# Fitting a minibinder to a Corynebacterium ImmA/IrrE peptidase

A glutamate juts from a helix of the ImmA/IrrE family metallo-endopeptidase of Corynebacterium, where it can accept hydrogen bonds from a binder's backbone. Beside it lies a hydrophobic patch bordered by charged side chains. Our starting design is a 73-residue minibinder modelled against this site.

Target sequence: MTKSLHDLATLHHIHITWHTGGPKGAWLPSTRQISLRADMSDTQTLCTLAHELGHALQRHHACSDGKQERQADKWAANTLITIDEYAQAELLHDGHPGAIADELGVTRHLVEAWQSIYENQLTLRKAA

Starting binder: MSQEERKKEIISIMRSEIEKVKEKLKKDEGSPENKEALKKLLEVMEVLLEIAEKRKSPLGVFLIFNQILSSFA

Predicted starting complex, target first:
């Protein structure tokens, strides 16, 4: 998955670099760069890269607001987690988002973002 | 929303969709192949509802249910 995200960044002329200290990741639109903190686990690095790609591909500003943060999380969640993978993990770990996250190889935060995508659809569908 | 609220909404929607298929079966005088496909769809939908009712968080089951339903034209 990480190699697929690197390929996607290359396709869109986005350069990936590494930094020490500070935030986990940053999208730098002026230079079309994503910078990732070097001291993270593979899981955290994967999710951070996906999140920053979400900013880049949705053309967000360098100083994102809460809406742009949610949009980046939703993009990352949809990119890293398929419905089939989620359903299988949920069957194994009913009601336990941390265990689901471990099964899927993503952060708990990203599982919760994924769930929120489909919660909004439930509300809209019932009202229709 | 809470896991409990989400489950309640999911179950309500699944039951509504099952009733729509049952009504379509009652009125459908189409080909034997179409009727057999609808009967198999209904069987799967009812199994998925039974599974969903037993889960604390049936979101994944519901999304599989939707995929199967949307694959029928």
């Amino acid at each position: 998955m990480t190699k697929s995200l690197h390929d996607l960044a290359t396709l869109h002329h986005i350069h990936i670099t590494w930094h020490t200290g500070g935030p986990k990741g940053a999208w730098l639109p002026s230079t079309r760069q994503i910078s990732l903190r070097a001291d993270m686990s593979d899981t955290q690095t994967l999710c951070t890269l996906a999140h920053e790609l979400g900013h880049a591909l949705q053309r967000h500003h360098a100083c994102s607001d809460g809406k742009q943060e949610r949009q980046a999380d939703k993009w990352a969640a949809n990119t890293l987690i398929t419905i089939d993978e989620y359903a299988q993990a949920e069957l194994l770990h009913d009601g336990h988002p941390g265990a689901i996250a471990d099964e899927l190889g993503v952060t708990r935060h990203l599982v919760e973002a994924w769930q929120s995508i489909y919660e909004n659809q439930l509300t809209l569908r019932k009202a229709a | 929303m809470s896991q409990e609220e989400r489950k309640k909404e999911i179950i309500s929607i699944m039951r509504s969709e099952i009733e729509k298929v049952k009504e379509k079966l009652k009125k459908d005088e189409g080909s034997p192949e179409n009727k057999e496909a609808l009967k198999k769809l209904l069987e799967v939908m009812e199994v998925l509802l039974e599974i969903a009712e037993k889960r604390k968080s049936p979101l994944g089951v519901f999304l599989i249910f939707n995929q199967i339903l949307s694959s029928f034209a």

Every structure and binding outcome here comes from computation rather than experiment. Each trial makes substitutions in the baseline, the best design so far. Residues numbered above 73 always belong to the target, and the lower numbers mentioned belong to the binder.

The glutamate is Glu90, and it meets the backbone of Leu59 and Gly60 at the start of the binder's third helix. The preceding loop reaches target Leu91 and Asp94, while the binder's first helix runs past target Glu119, Leu122, Arg125 and Lys126.

## The two contact helices

In trial 1, the predicted affinity conferred by L63A trails that of the baseline. Leu63 rests against target Ile83, Trp114 and Tyr118. Alanine no longer reaches Trp114, and binder Leu59 also loses Tyr86. Thinner hydrophobic packing probably explains the drop, and the starting design stays.

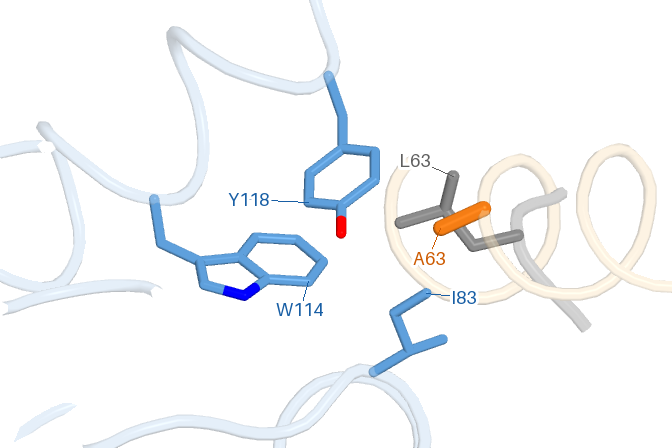
L63A beside target Ile83, Trp114 and Tyr118, with the old side chain in gray, the new one in orange and target residues in blue. Here and below, any dashes link polar atoms that lie close in one sampled model; a bond that most other predictions lack is treated as absent in the text.

For the E9L variant in trial 2, we'd expect stronger binding than the baseline's. Glu9 forms a salt bridge with target Lys126. Leucine gives that up but still lies against the lysine and adds Leu122, while binder Ser12 gains a hydrogen bond to Lys126. Covering nonpolar surface seems worth more here than the charge pair. E9L joins the baseline.

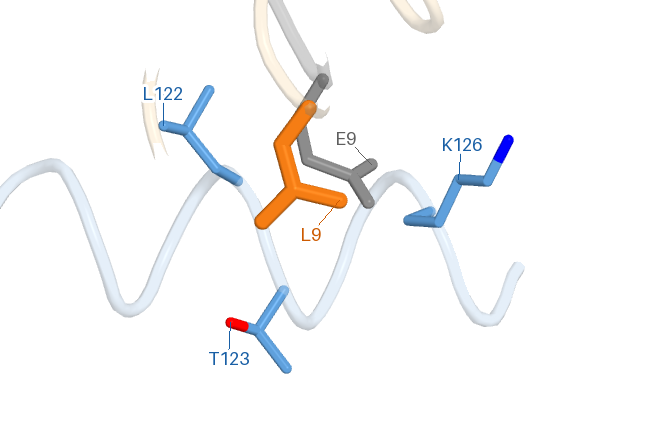
E9L beside target Leu122, Thr123 and Lys126.

## The loop and the acidic edge

Should R55K/G60S be made, as in trial 3, recognition of the target is predicted to deteriorate. Lysine keeps Arg55's salt bridge to target Asp94 but loses its packing against Leu91 and its hydrogen bonds to the backbone of Glu90 and Leu91. Ser60 adds a hydrogen bond to Glu90 and touches Ala87, which binder Ile64 lets go. Either substitution could be responsible, and neither is kept.

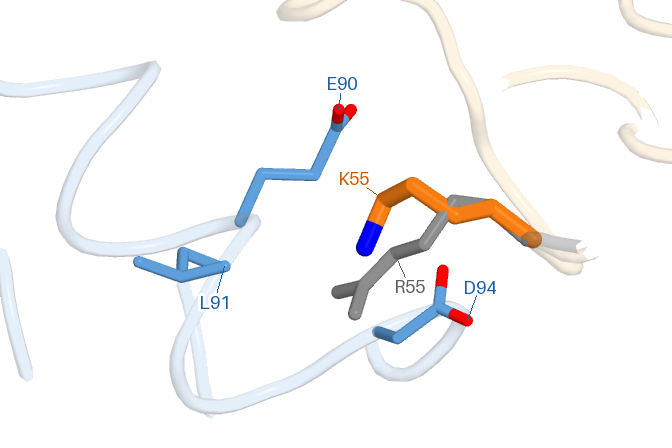
R55K beside target Glu90, Leu91 and Asp94.

Assuming the binder acquires I10V/S12G/S57D/L59R in trial 4, the modelled complex is about as stable as before. The binder shifts its position. Arg59 trades leucine's contacts with target Tyr86 and Glu90 for a salt bridge to Glu112, a hydrogen bond to Gln115 and packing against Tyr118. Asp57 loses serine's hydrogen bonds and sits near the like charge of Glu112, Val10 moves from Leu122 to Tyr118, and Gly12 releases Lys126. Gains and losses may cancel, and the baseline stands.

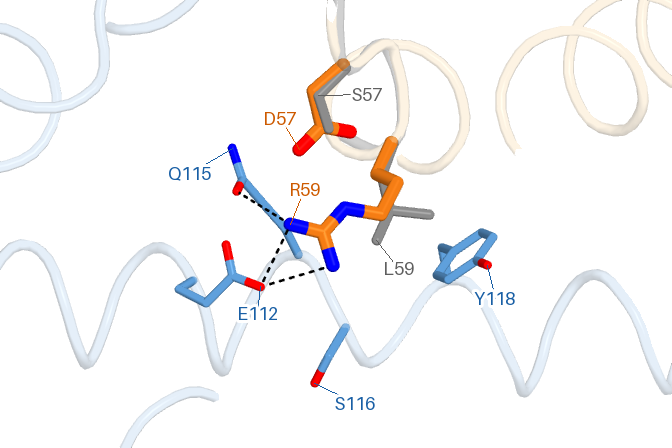
L59R and S57D near target Glu112, Gln115 and Tyr118, with the old binder laid onto the new pose.

Our model suggests that R55A/S57A, trial 5, leaves recognition of the target about the same. The hydrogen bonds and salt bridge these positions make with target Glu90, Leu91 and Asp94 disappear, leaving Ala57 against Glu90 and Ala55 grazing Leu91. New packing may compensate, as binder Ile51 and Val61 meet Leu91 and Gln67 meets Ile83. The pair is not adopted.

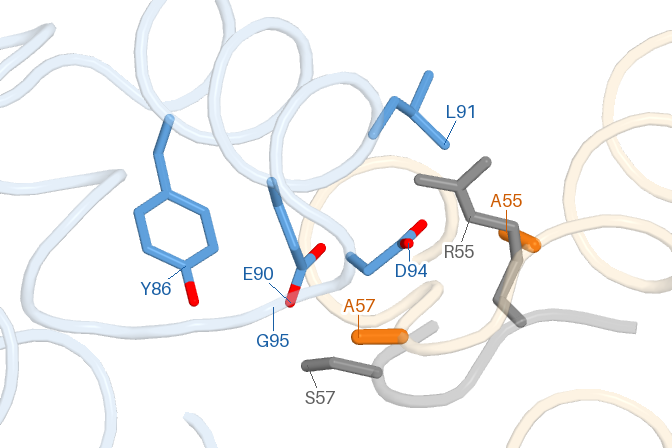
R55A and S57A beside target Glu90, Leu91 and Asp94.

## The third helix and its neighbours

As for I64V/Q67L in trial 6, the binder is predicted to hold the target far more loosely. Ile64 sits against target Ala87, whereas the shorter valine only brushes Ala87 and Leu91. Gln67's faint touch on Ile83 and Asp84 vanishes with leucine, and binder Gln3 and Arg6 lose packing against Gly95 and Leu122, respectively. These modest changes only partly explain so large a drop. Both substitutions are discarded.

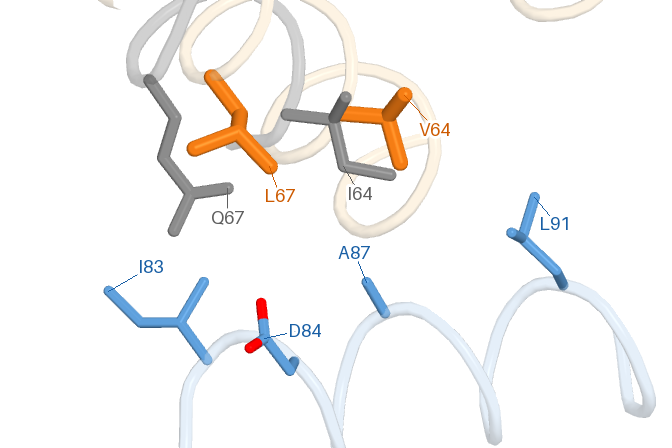
I64V and Q67L beside target Ile83, Asp84, Ala87 and Leu91.

In trial 7, the computed affinity conferred by M1K/R55Y/S57K/G60R falls far below the baseline's. The binder can no longer be placed reliably, so there are no new contacts to read. In the baseline, Met1 touches target Glu119, and the other three positions all hydrogen-bond to Glu90. Long side chains at 57 and 60 may crowd that glutamate despite their complementary charge. The set is dropped.

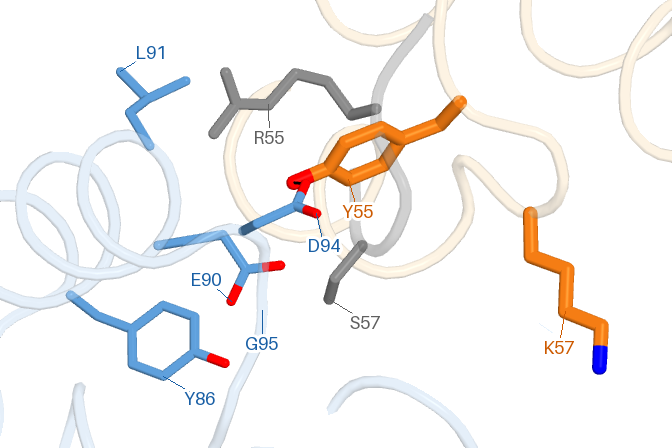
R55Y and S57K with target Tyr86, Glu90, Leu91 and Asp94.

For the L9I/L63K variant in trial 8, we'd expect much weaker binding than the baseline's. No trustworthy arrangement of the complex emerges. Lysine would bring a charge into the hydrophobic patch of target Ile83, Trp114 and Tyr118, a plausible cause, although isoleucine could also upset Leu9's fit against Leu122 and Lys126. Both leucines stay.

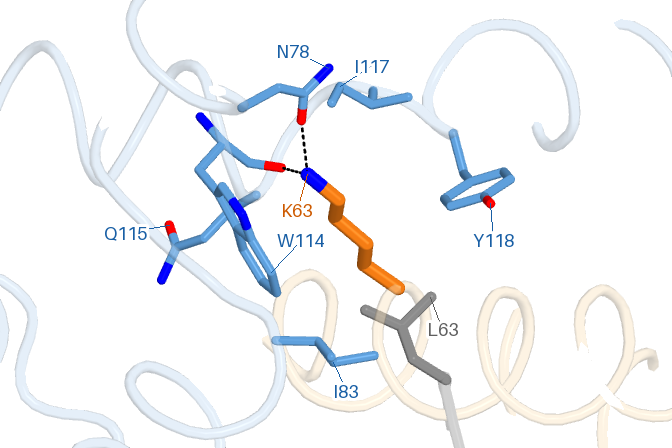
L63K with target Ile83, Trp114 and Tyr118.

## The loop and the first helix

Should I13M/S57F be made, as in trial 9, predicted recognition deteriorates sharply. Ile13 normally lies against target Leu122 and Arg125, and Ser57 hydrogen-bonds to Glu90 and Asp94. The variant's position is uncertain, so we can only suspect that a phenyl ring is too bulky for the loop. The baseline is unchanged.

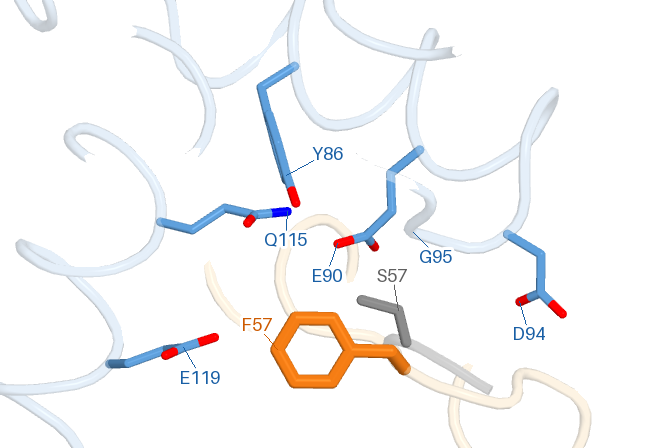
S57F with target Tyr86, Glu90 and Asp94.

Assuming the binder acquires Q3R/I13M/E17R/R55K in trial 10, the complex is expected to be far less stable. The model settles on no convincing placement. E17R turns the salt-bridge partner of target Arg125 into a like charge, which could repel it. However, Gln3's contact with target Gly95, Ile13's packing and Arg55's hydrogen bonds are at stake too. Nothing is carried forward.

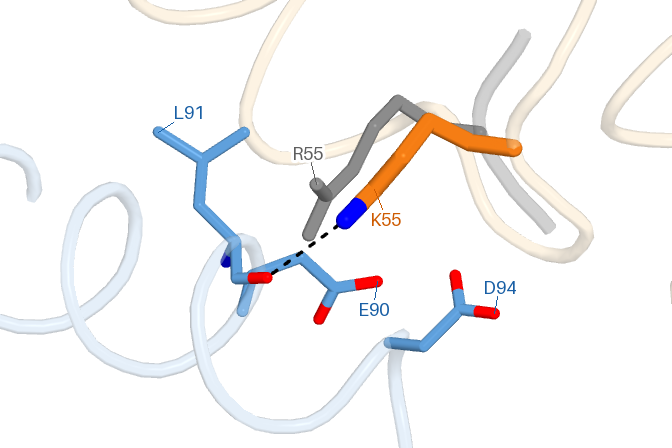
R55K with target Glu90, Leu91 and Asp94.

Our model suggests that S57F/Q67A, trial 11, severely hinders recognition of the target. Again the binding geometry is unresolved, and the pair is set aside. Gln67 only skims target Ile83 and Asp84, while Ser57 sits right at Glu90. A second collapse involving Phe57 strengthens the case against bulk there, though it is never tested alone.

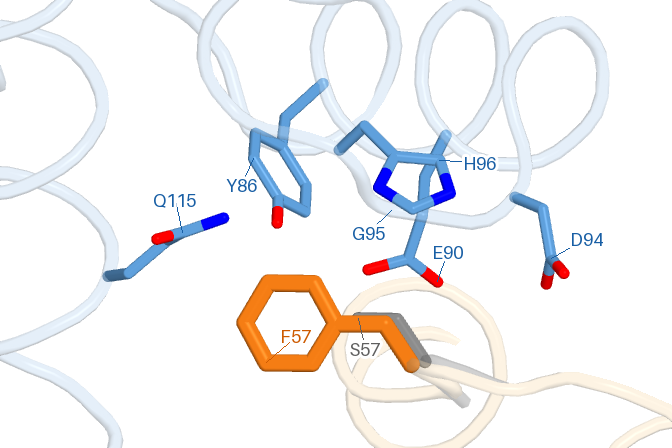
S57F with target Glu90, Asp94, Gly95 and His96.

With R6T/I13Y in trial 12, the binder is predicted to grip the target more loosely. Threonine still touches target Glu119 but loses Arg6's salt bridge to it, along with the Leu122 contact. Tyr13 gives up isoleucine's packing on Leu122 and hardly reaches Arg125, whose salt bridge to binder Glu17 also breaks. The first helix appears less well anchored, and the baseline holds.

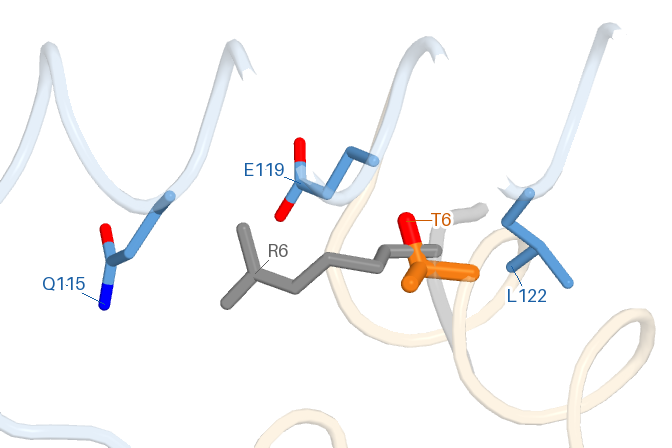
R6T beside target Gln115, Glu119 and Leu122.

## Around the start of the third helix

In trial 13, the predicted affinity conferred by K56R/V61I trails the baseline's by a wide margin. Lys56 leans on target Asp94 and hydrogen-bonds to it through the backbone, while Val61 just brushes Glu90. Both substitutions are conservative, yet the variant has no dependable placement, and the old contacts do not explain why. The pair is rejected.

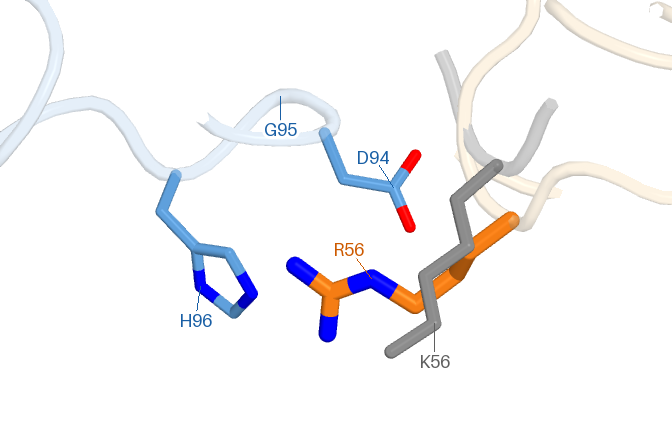
K56R with target Asp94, Gly95 and His96.

For the S12E/V61I variant in trial 14, we'd expect stronger binding than the baseline's. Glu12 loses serine's hydrogen bond to target Lys126 and makes no lasting contact, while Ile61 lightly touches Leu91 as well as Glu90. The contacts offer little explanation, though attraction between Glu12 and Lys126 might help. Both enter the baseline. Since Ile61 is tolerated here, suspicion for trial 13 falls on K56R or on that particular pairing.

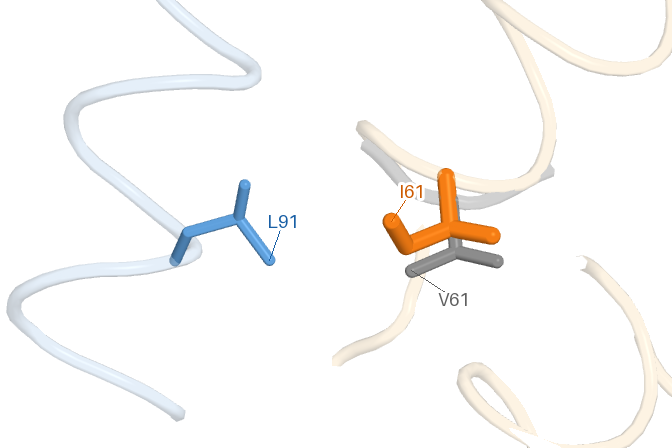
V61I beside target Leu91.

## The hydrophobic patch and its basic border

Should S57A/L63A/N66L/I68A be made, as in trial 15, recognition is predicted to improve. Leu66 replaces asparagine's hydrogen bond to target Arg125 with packing against Gln121 and Arg125. Ala57 stays against Glu90 without serine's hydrogen bonds, and position 68 has no steady contact before or after. Binder Ile13 gains Lys126 and Leu59 gains Tyr118, while Met1 and Gln3 lose their contacts.

Unlike in trial 1, Ala63 retains Trp114 alongside Ile83 and Tyr118, which suggests that its fit depends on its surroundings. No single substitution can take the credit, and all four are kept.

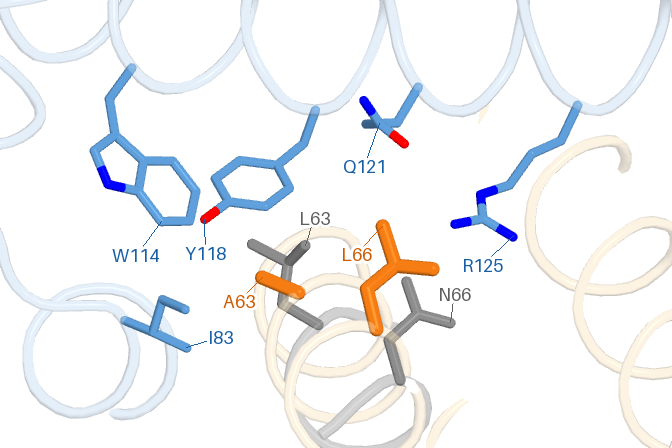
L63A and N66L beside target Ile83, Trp114, Tyr118, Gln121 and Arg125.

Assuming the binder acquires I10V/I13V in trial 16, the modelled complex is more stable. The valines keep the isoleucines' partners: target Leu122 for position 10, and Leu122, Arg125 and Lys126 for position 13. Binder Met1 regains Glu119, while Arg6 stops packing against it and Ile64 leaves Ala87. Smaller side chains may seat the helix more comfortably, but the contacts do not establish that. Both are kept.

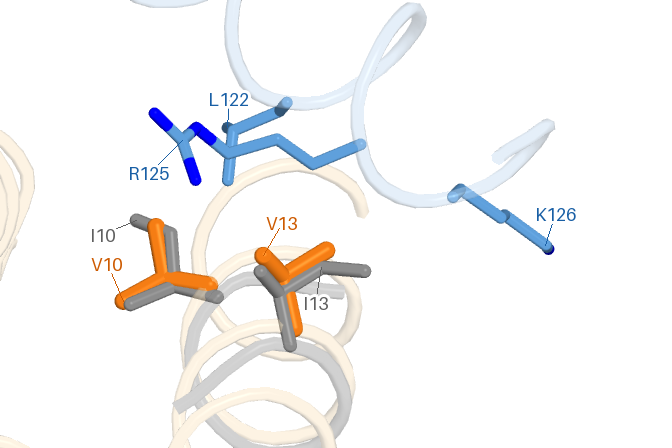
I13V and I10V beside target Leu122, Arg125 and Lys126.

## The whole interface

The best design comes from trial 16. It carries E9L/I10V/S12E/I13V/S57A/V61I/L63A/N66L/I68A and is predicted to bind far better than the start.

Final binder: MSQEERKKLVIEVMRSEIEKVKEKLKKDEGSPENKEALKKLLEVMEVLLEIAEKRKAPLGIFAIFLQALSSFA

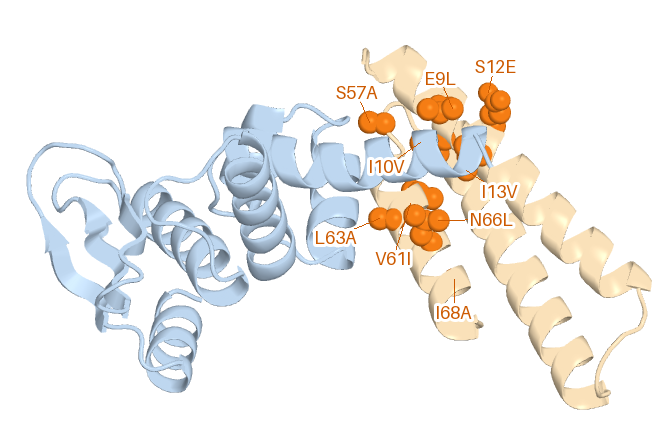
The final complex, with the target in pale blue, the binder in pale orange and side chains that differ from the start as orange spheres.

On the binder's first helix, the predictions favor aliphatic side chains over target Leu122: leucine at 9 and valines at 10 and 13. Complementary charges surround them, with Arg6 pairing with target Glu119, Glu17 with Arg125 and, in the final model, Glu12 with Lys126.

On the third helix, they favor a nonpolar face of Leu59, Phe62, Ala63 and Leu66 around target Tyr118, with alanine at 63 succeeding only alongside other substitutions. The backbone of Leu59 and Gly60 holds target Glu90, next to a small residue at 57.

The predictions argue against bulk at 57 or 60, positive charge at 17 or 63, larger residues at 13, arginine at 56 and the I64V/Q67L pair, though each warning comes from substitutions made in combination. Overall, they favor compact hydrophobic packing, matched charges at the rim and room for Glu90 to reach the binder's backbone.